Designing a minibinder for a flatfish profilin-3-like protein

How can a small helical protein grip a surface where greasy and charged groups lie side by side? This site on the profilin-3-like protein of Pleuronectoidei mixes aromatic rings and methionines with aspartates, lysines and exposed backbone. Covering the nonpolar parts can be favorable, but polar groups cut off from water need new partners. All structures and binding effects here come from computation, not measurement.

Target sequence: MSWDGYISNLMAPTASGKIVTSEAAICGIECLSVWAATQGYRSISTDEIRTLVGPRNNFSSCGPKVAGIKTMLLVDKMDDETAYSLNLKTVTDTDGQRYNLCVGKSLKALLVLKGVVGDVGGDLSAKMFTMVDYLKKNNM

Starting binder, 64 residues with two helices: QSEKEQLKEDMKIFAPGYEKNKKKLQKAEENGGSEEEVARLRERAASFQAFFANMQRELEELEQ

Every change is made to the binder, and each variant is built from and compared with the reference, the best design so far.

1. Does leucine in place of Glu43, in the second helix, help or harm binding? Prediction: It helps. Glutamate hydrogen-bonds to the backbone of the target's Gly122 but puts a negative charge near its Asp123. Leucine gives up the bond and still rests against Gly122, so relief from repulsion probably explains the gain. This variant becomes the reference.

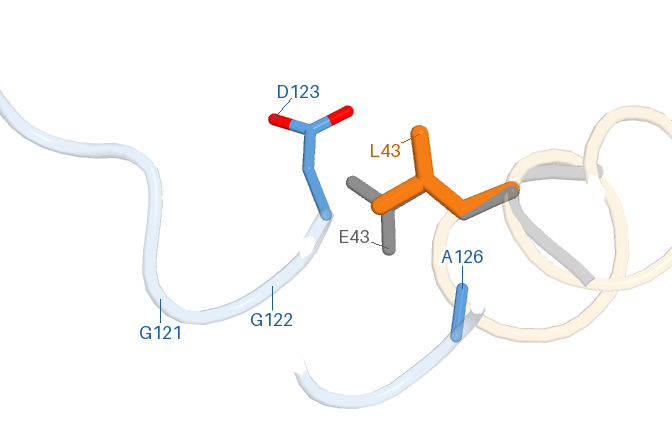
Leucine in place of Glu43 near the target's Gly122 and Asp123, with the old side chain gray, the new one orange and target residues blue. Here and below, any dashes link polar atoms that lie close in one sampled model; some don't hold up in repeat predictions, and the text doesn't count them.

2. Would alanine in place of Pro16, glutamate in place of Gly33 and tyrosine in place of Phe48 improve on the reference? Prediction: Yes, an improvement. In the second helix, tyrosine keeps the ring against the target's Phe129 and Thr130 and adds a hydrogen bond to Asp133. Positions 16, in the first helix, and 33, in the loop, make no steady target contact, though losing a proline may stabilize the helix. The credit cannot be divided, and all three changes carry forward.

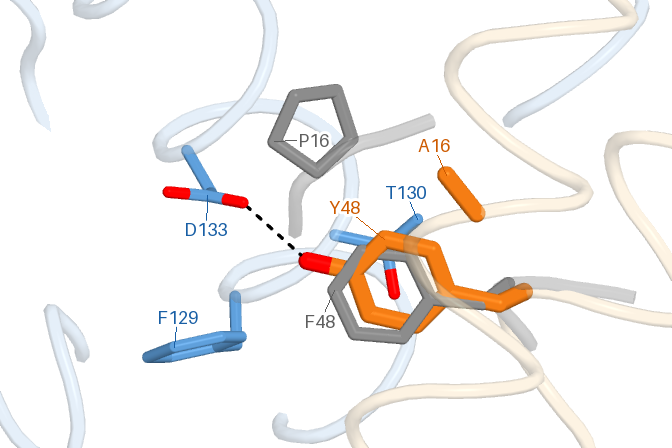
Tyrosine in place of Phe48 and alanine in place of Pro16, with the target's Phe129, Thr130 and Asp133.

3. Is affinity likely to rise or fall with tryptophan in place of Phe14 and isoleucine in place of Met55? Prediction: Likely to fall sharply. Both first-helix rings meet the target's Thr130 and Tyr134, but tryptophan trades Met1 for Met131. Isoleucine touches Met1 as methionine does. The binder's Ser47 loses its backbone hydrogen bond and Tyr48 leaves the target's Phe129, suggesting that the bigger ring disturbs the fit, although isoleucine may contribute. Neither change is kept.

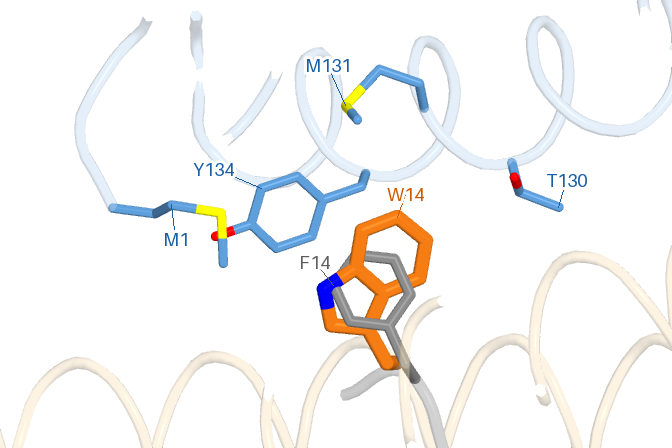
Tryptophan in place of Phe14 among the target's Met1, Thr130, Met131 and Tyr134.

4. Do phenylalanine in place of Ile13 and glutamate in place of Met55 help or harm? Prediction: They help. On the first helix, isoleucine contacts only the target's Tyr134, whereas the broader ring also covers Asp133 and Lys137. On the second, glutamate exchanges contact with the target's Met1 for a hydrogen bond to Asn9. The binder's Lys20 also no longer sits near the like-charged Lys137. Either change could be responsible, and both enter the reference.

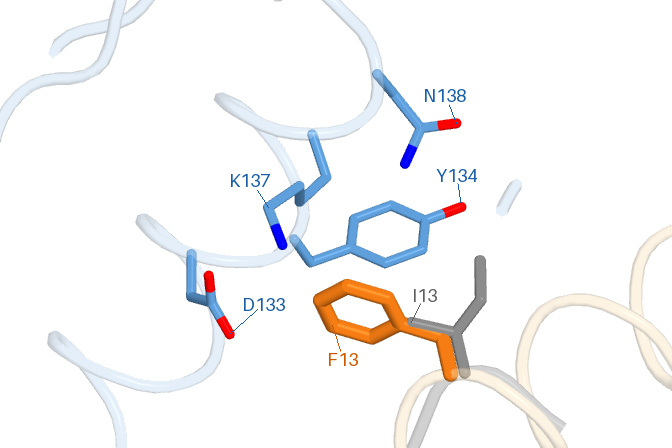
Phenylalanine in place of Ile13 beside the target's Asp133, Tyr134 and Lys137.

5. Would aspartate in place of Asn31, serine in place of Ala50 and arginine in place of Ala53 make a better binder? Prediction: No, a lateral move. Serine and arginine, in the second helix, add hydrogen bonds to the target's loop backbone at Pro13 and Ala15 respectively, while position 31 stays out of contact. Such bonds may merely replace bonds to water. The reference stands.

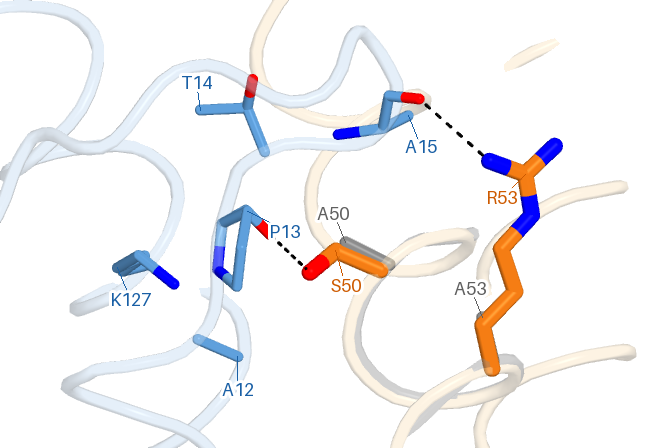
Serine in place of Ala50 and arginine in place of Ala53 by the target's Pro13, Thr14 and Ala15.

6. Is the binder likely to gain or lose affinity with glutamine in place of Lys27 and serine in place of Ala50? Prediction: Neither; affinity probably holds. Position 27, in the first helix, has no steady target contact either way. Serine keeps alanine's contact with the target's Thr14 and again bonds to the Pro13 backbone, without evident reward. Neither change is adopted.

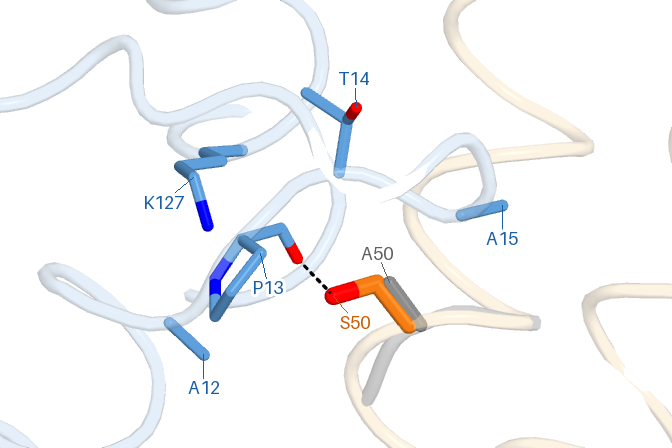
Serine in place of Ala50 next to the target's Pro13 and Thr14.

7. Do isoleucine in place of Gln6, arginine in place of Leu43 and leucine in place of Ala53 help or harm? Prediction: Neither, really. Arginine keeps leucine's contacts with the target's Gly122 and Asp123 and adds a salt bridge to the latter, whose benefit may be offset by shedding water. Position 6 only grazes the target, and neither alanine nor leucine at 53 engages it. The reference is retained.

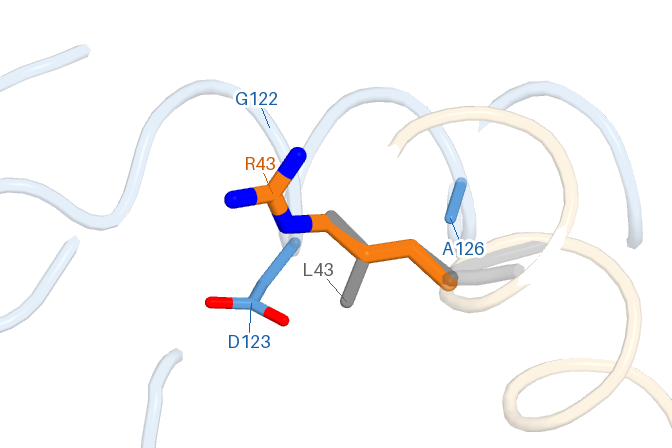
Arginine in place of Leu43 with the target's Gly122, Asp123 and Ala126.

8. Would tyrosine in place of Phe13, lysine in place of Leu43 and isoleucine in place of Arg44 be an upgrade? Prediction: No, a sideways step. Tyrosine hydrogen-bonds to the target's Asp133 and stays against Tyr134 and Lys137, while lysine pairs with Asp123. Isoleucine, in the second helix, forfeits arginine's bond to the Thr82 backbone but lies against Ala126 as well as Phe129. These effects may be small or may cancel, and none of the changes is kept.

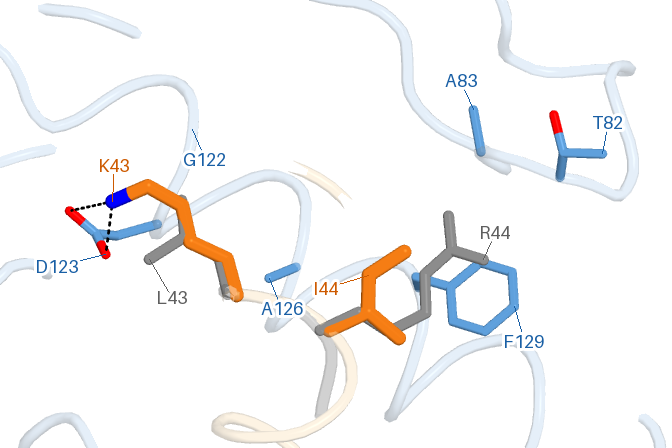
Isoleucine in place of Arg44 and lysine in place of Leu43 near the target's Thr82, Asp123, Ala126 and Phe129.

9. Should affinity rise or fall with serine in place of Ala39, phenylalanine in place of Leu43 and arginine in place of Glu58? Prediction: It probably stays level. Along the second helix, position 39 remains out of contact, phenylalanine covers the target's Gly122 and Asp123 as leucine does, and position 58 still only brushes the surface. A new bond from the binder's Arg57 to the target's Ser8 brings no evident gain. The reference remains.

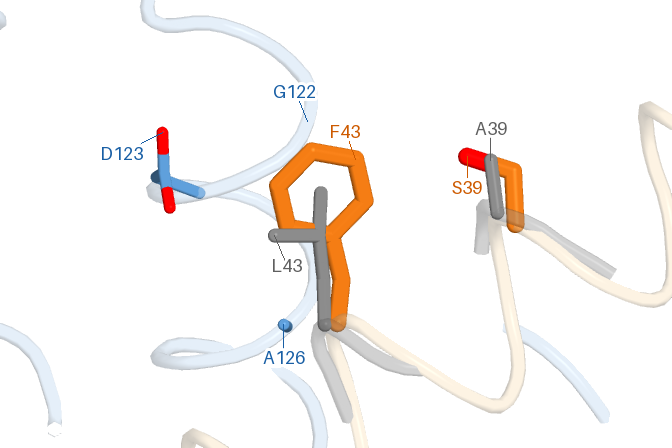
Phenylalanine in place of Leu43 and serine in place of Ala39, with the target's Gly122 and Asp123.

10. Do arginine in place of Ala53 and methionine in place of Glu58 help or harm? Prediction: Neither, in effect. Arginine reaches the backbone of the target's Ala15, and methionine settles against Met1 and Gly5, where glutamate barely reaches Ser8. However, the binder's Asp10 and Phe14 lose their hold on Met1, so new contacts may simply replace old ones. Both changes are set aside.

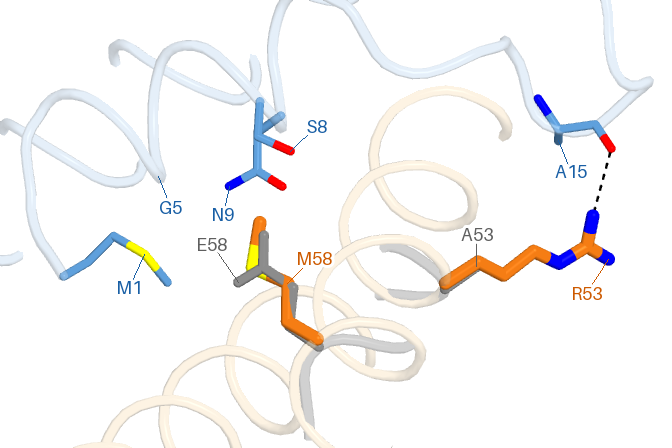
Methionine in place of Glu58 and arginine in place of Ala53 with the target's Met1, Gly5 and Ala15.

11. Would aspartate in place of Ser47, phenylalanine in place of Tyr48 and methionine in place of Glu55 improve the binder? Prediction: No, a major setback. Serine, in the second helix, hydrogen-bonds to the target's Thr130 and Ala126 backbone; aspartate replaces these bonds with a salt bridge to Lys127. The two reversions remove bonds to the target's Asp133 and Asn9. The salt bridge apparently cannot cover these losses, though no single change can be blamed. All are dropped.

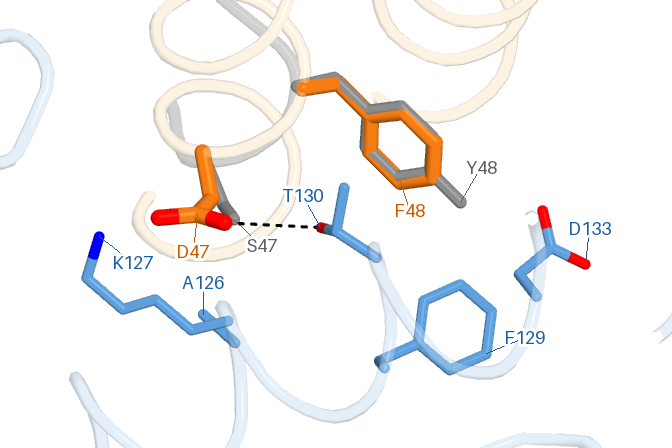
Aspartate in place of Ser47 and phenylalanine in place of Tyr48 near the target's Ala126, Lys127, Thr130 and Asp133.

12. Is phenylalanine in place of Ser47 likely to raise or lower affinity? Prediction: Likely to lower it. The ring spreads over the target's Thr14, Asp123, Ala126 and Lys127 but cannot make serine's hydrogen bonds, and the binder's Leu43 loses touch with Gly122. This lone change suggests that a small hydroxyl group suits the spot better than broad contact. Serine stays.

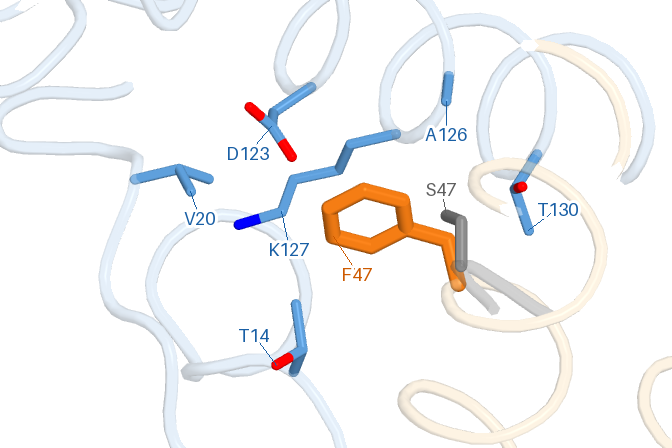
Phenylalanine in place of Ser47 among the target's Thr14, Asp123, Ala126 and Lys127.

13. Do leucine in place of Phe13, tyrosine in place of Arg40 and phenylalanine in place of Ser47 help or harm? Prediction: They harm greatly. The binder cannot be placed reliably, so its new contacts are unknown. It gives up the ring against the target's Tyr134, the second-helix arginine bonded to the Thr82 backbone, and serine's hydroxyl. Phe47 alone is predicted to cost less, so the other changes probably add to the damage. None is kept.

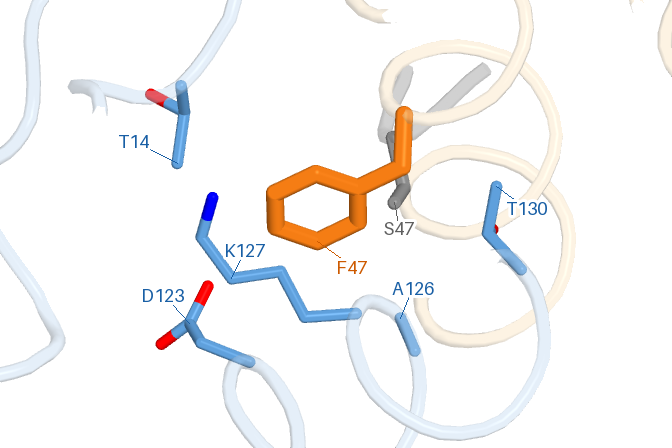
Phenylalanine in place of Ser47, drawn with the target's Ala126, Lys127 and Thr130.

14. Would leucine in place of Arg44 and serine in place of Ala50 outdo the reference? Prediction: No, they roughly match it. Like isoleucine earlier, leucine drops the bond to the target's Thr82 backbone, keeps Phe129 and adds Ala126, so nonpolar contact seems an adequate substitute. Serine again bonds to the target's Pro13 backbone. The reference is unchanged.

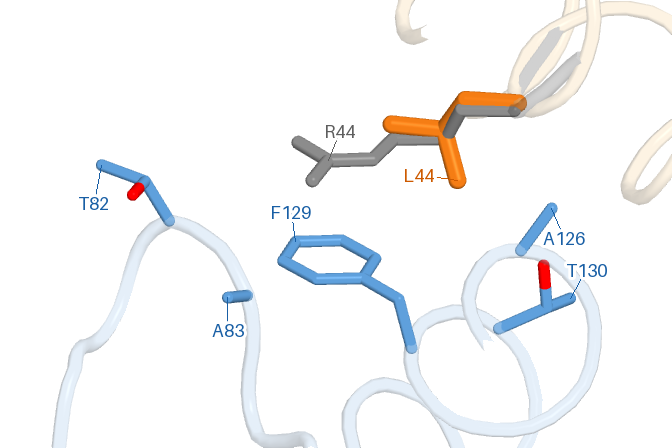
Leucine in place of Arg44 near the target's Thr82, Ala126 and Phe129.

15. Are arginine in place of Glu36 and threonine in place of Ala39 likely to gain or lose affinity? Prediction: Likely neither. Both sit early in the second helix, with no steady target contact before or after, which may be why even a charge reversal goes unnoticed. They are not carried forward.

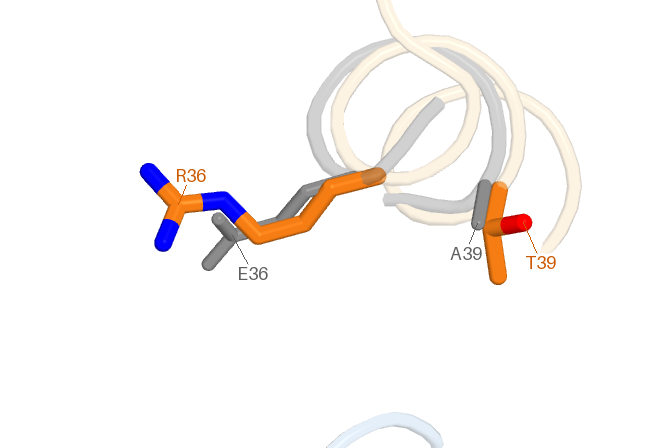
Arginine in place of Glu36 and threonine in place of Ala39, with no target residue close enough to draw.

16. Do asparagine in place of Asp10, leucine in place of Phe51 and threonine in place of Asn54 help or harm? Prediction: They harm severely. Phe51, on the second helix, spans the target's Asn9, Lys127, Thr130 and Met131; leucine reaches only Asn9. Threonine loses hydrogen bonds to Ser8 and Asn9, and asparagine, on the first helix, keeps Tyr134 but loses the Met1 backbone. An underfilled interface and missing bonds probably both matter. The reference stands.

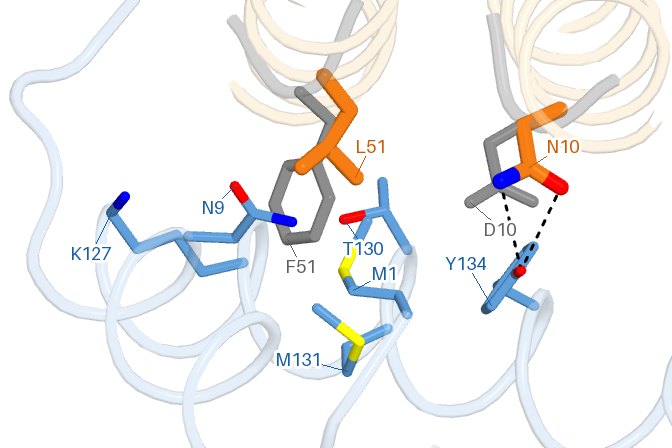
Leucine in place of Phe51 and asparagine in place of Asp10 with the target's Met1, Asn9, Met131 and Tyr134.

17. Would leucine in place of Asp10 and aspartate in place of Phe51 be an improvement? Prediction: No, a large step back. The modelled binder adopts a different pose, with aspartate meeting the target's Val91, Thr92 and Arg98 and leucine skimming Lys70. Leucine cannot make Asp10's hydrogen bonds, and a charge is probably unwelcome where the ring lies against the target's Met131. Both changes are discarded.

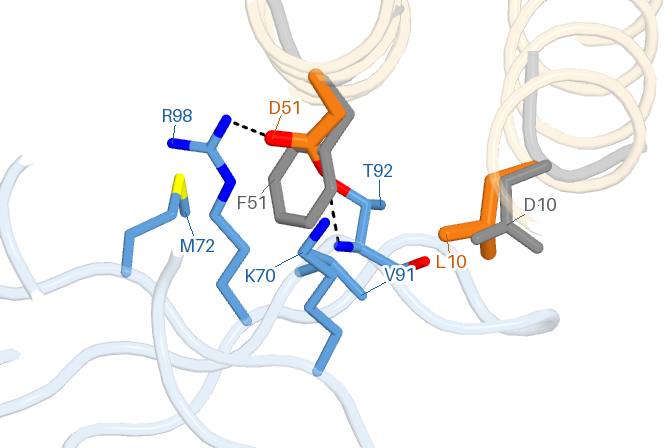
Aspartate in place of Phe51 and leucine in place of Asp10 near the target's Lys70, Thr92 and Arg98, with the old binder laid onto the new pose.

18. Is affinity likely to rise or fall with glycine in place of Arg40 and methionine in place of Ala46? Prediction: It probably holds. Glycine abandons the bond to the target's Thr82 backbone, while methionine, further along the second helix, turns a glancing touch on Ala15 into fuller contact. Both effects may be minor, or they may offset each other. The reference is kept.

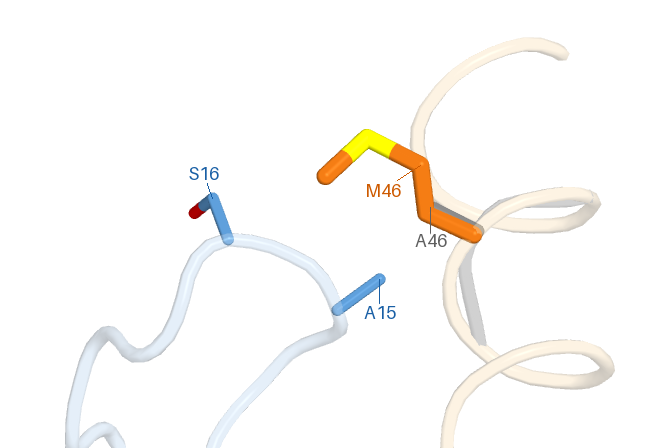
Methionine in place of Ala46 beside the target's Ala15 and Ser16.

The best design overall is variant 4, carrying Phe13, Ala16, Glu33, Leu43, Tyr48 and Glu55. It is predicted to bind far better than the start, with a confidently modelled interface.

Final sequence: QSEKEQLKEDMKFFAAGYEKNKKKLQKAEENGESEEEVARLRLRAASYQAFFANEQRELEELEQ

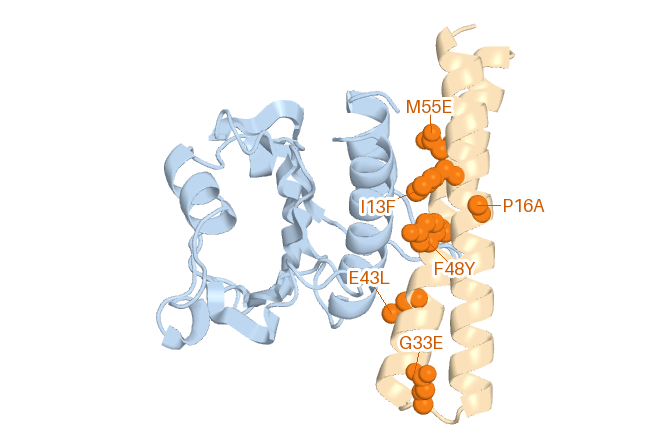
The final complex, with the target pale blue, the binder pale orange and side chains that differ from the start as orange spheres.

What does this target want from a binder? The predictions favor aromatic rings along the target helix that carries Phe129, Thr130, Met131 and Tyr134: phenylalanine at binder positions 14 and 51, phenylalanine or tyrosine at 13, and tyrosine at 48, within reach of the target's Asp133. Around these they favor well-placed hydrogen bonding, from Ser47 to the target's Ala126 and Thr130, from Asp10 to its Met1 and Tyr134, and from Asn54 and Glu55 to its Asn9. Most of these preferences rest on changes made together.

Position 43 appears to accept nonpolar or positive side chains, and 44 either arginine or a branched nonpolar one. Extra salt bridges and peripheral hydrogen bonds bring no clear predicted gain. The predictions argue against glutamate at 43 and a ring at 47 and, less directly, against aspartate at 47, tryptophan at 14, and a smaller or charged residue at 51.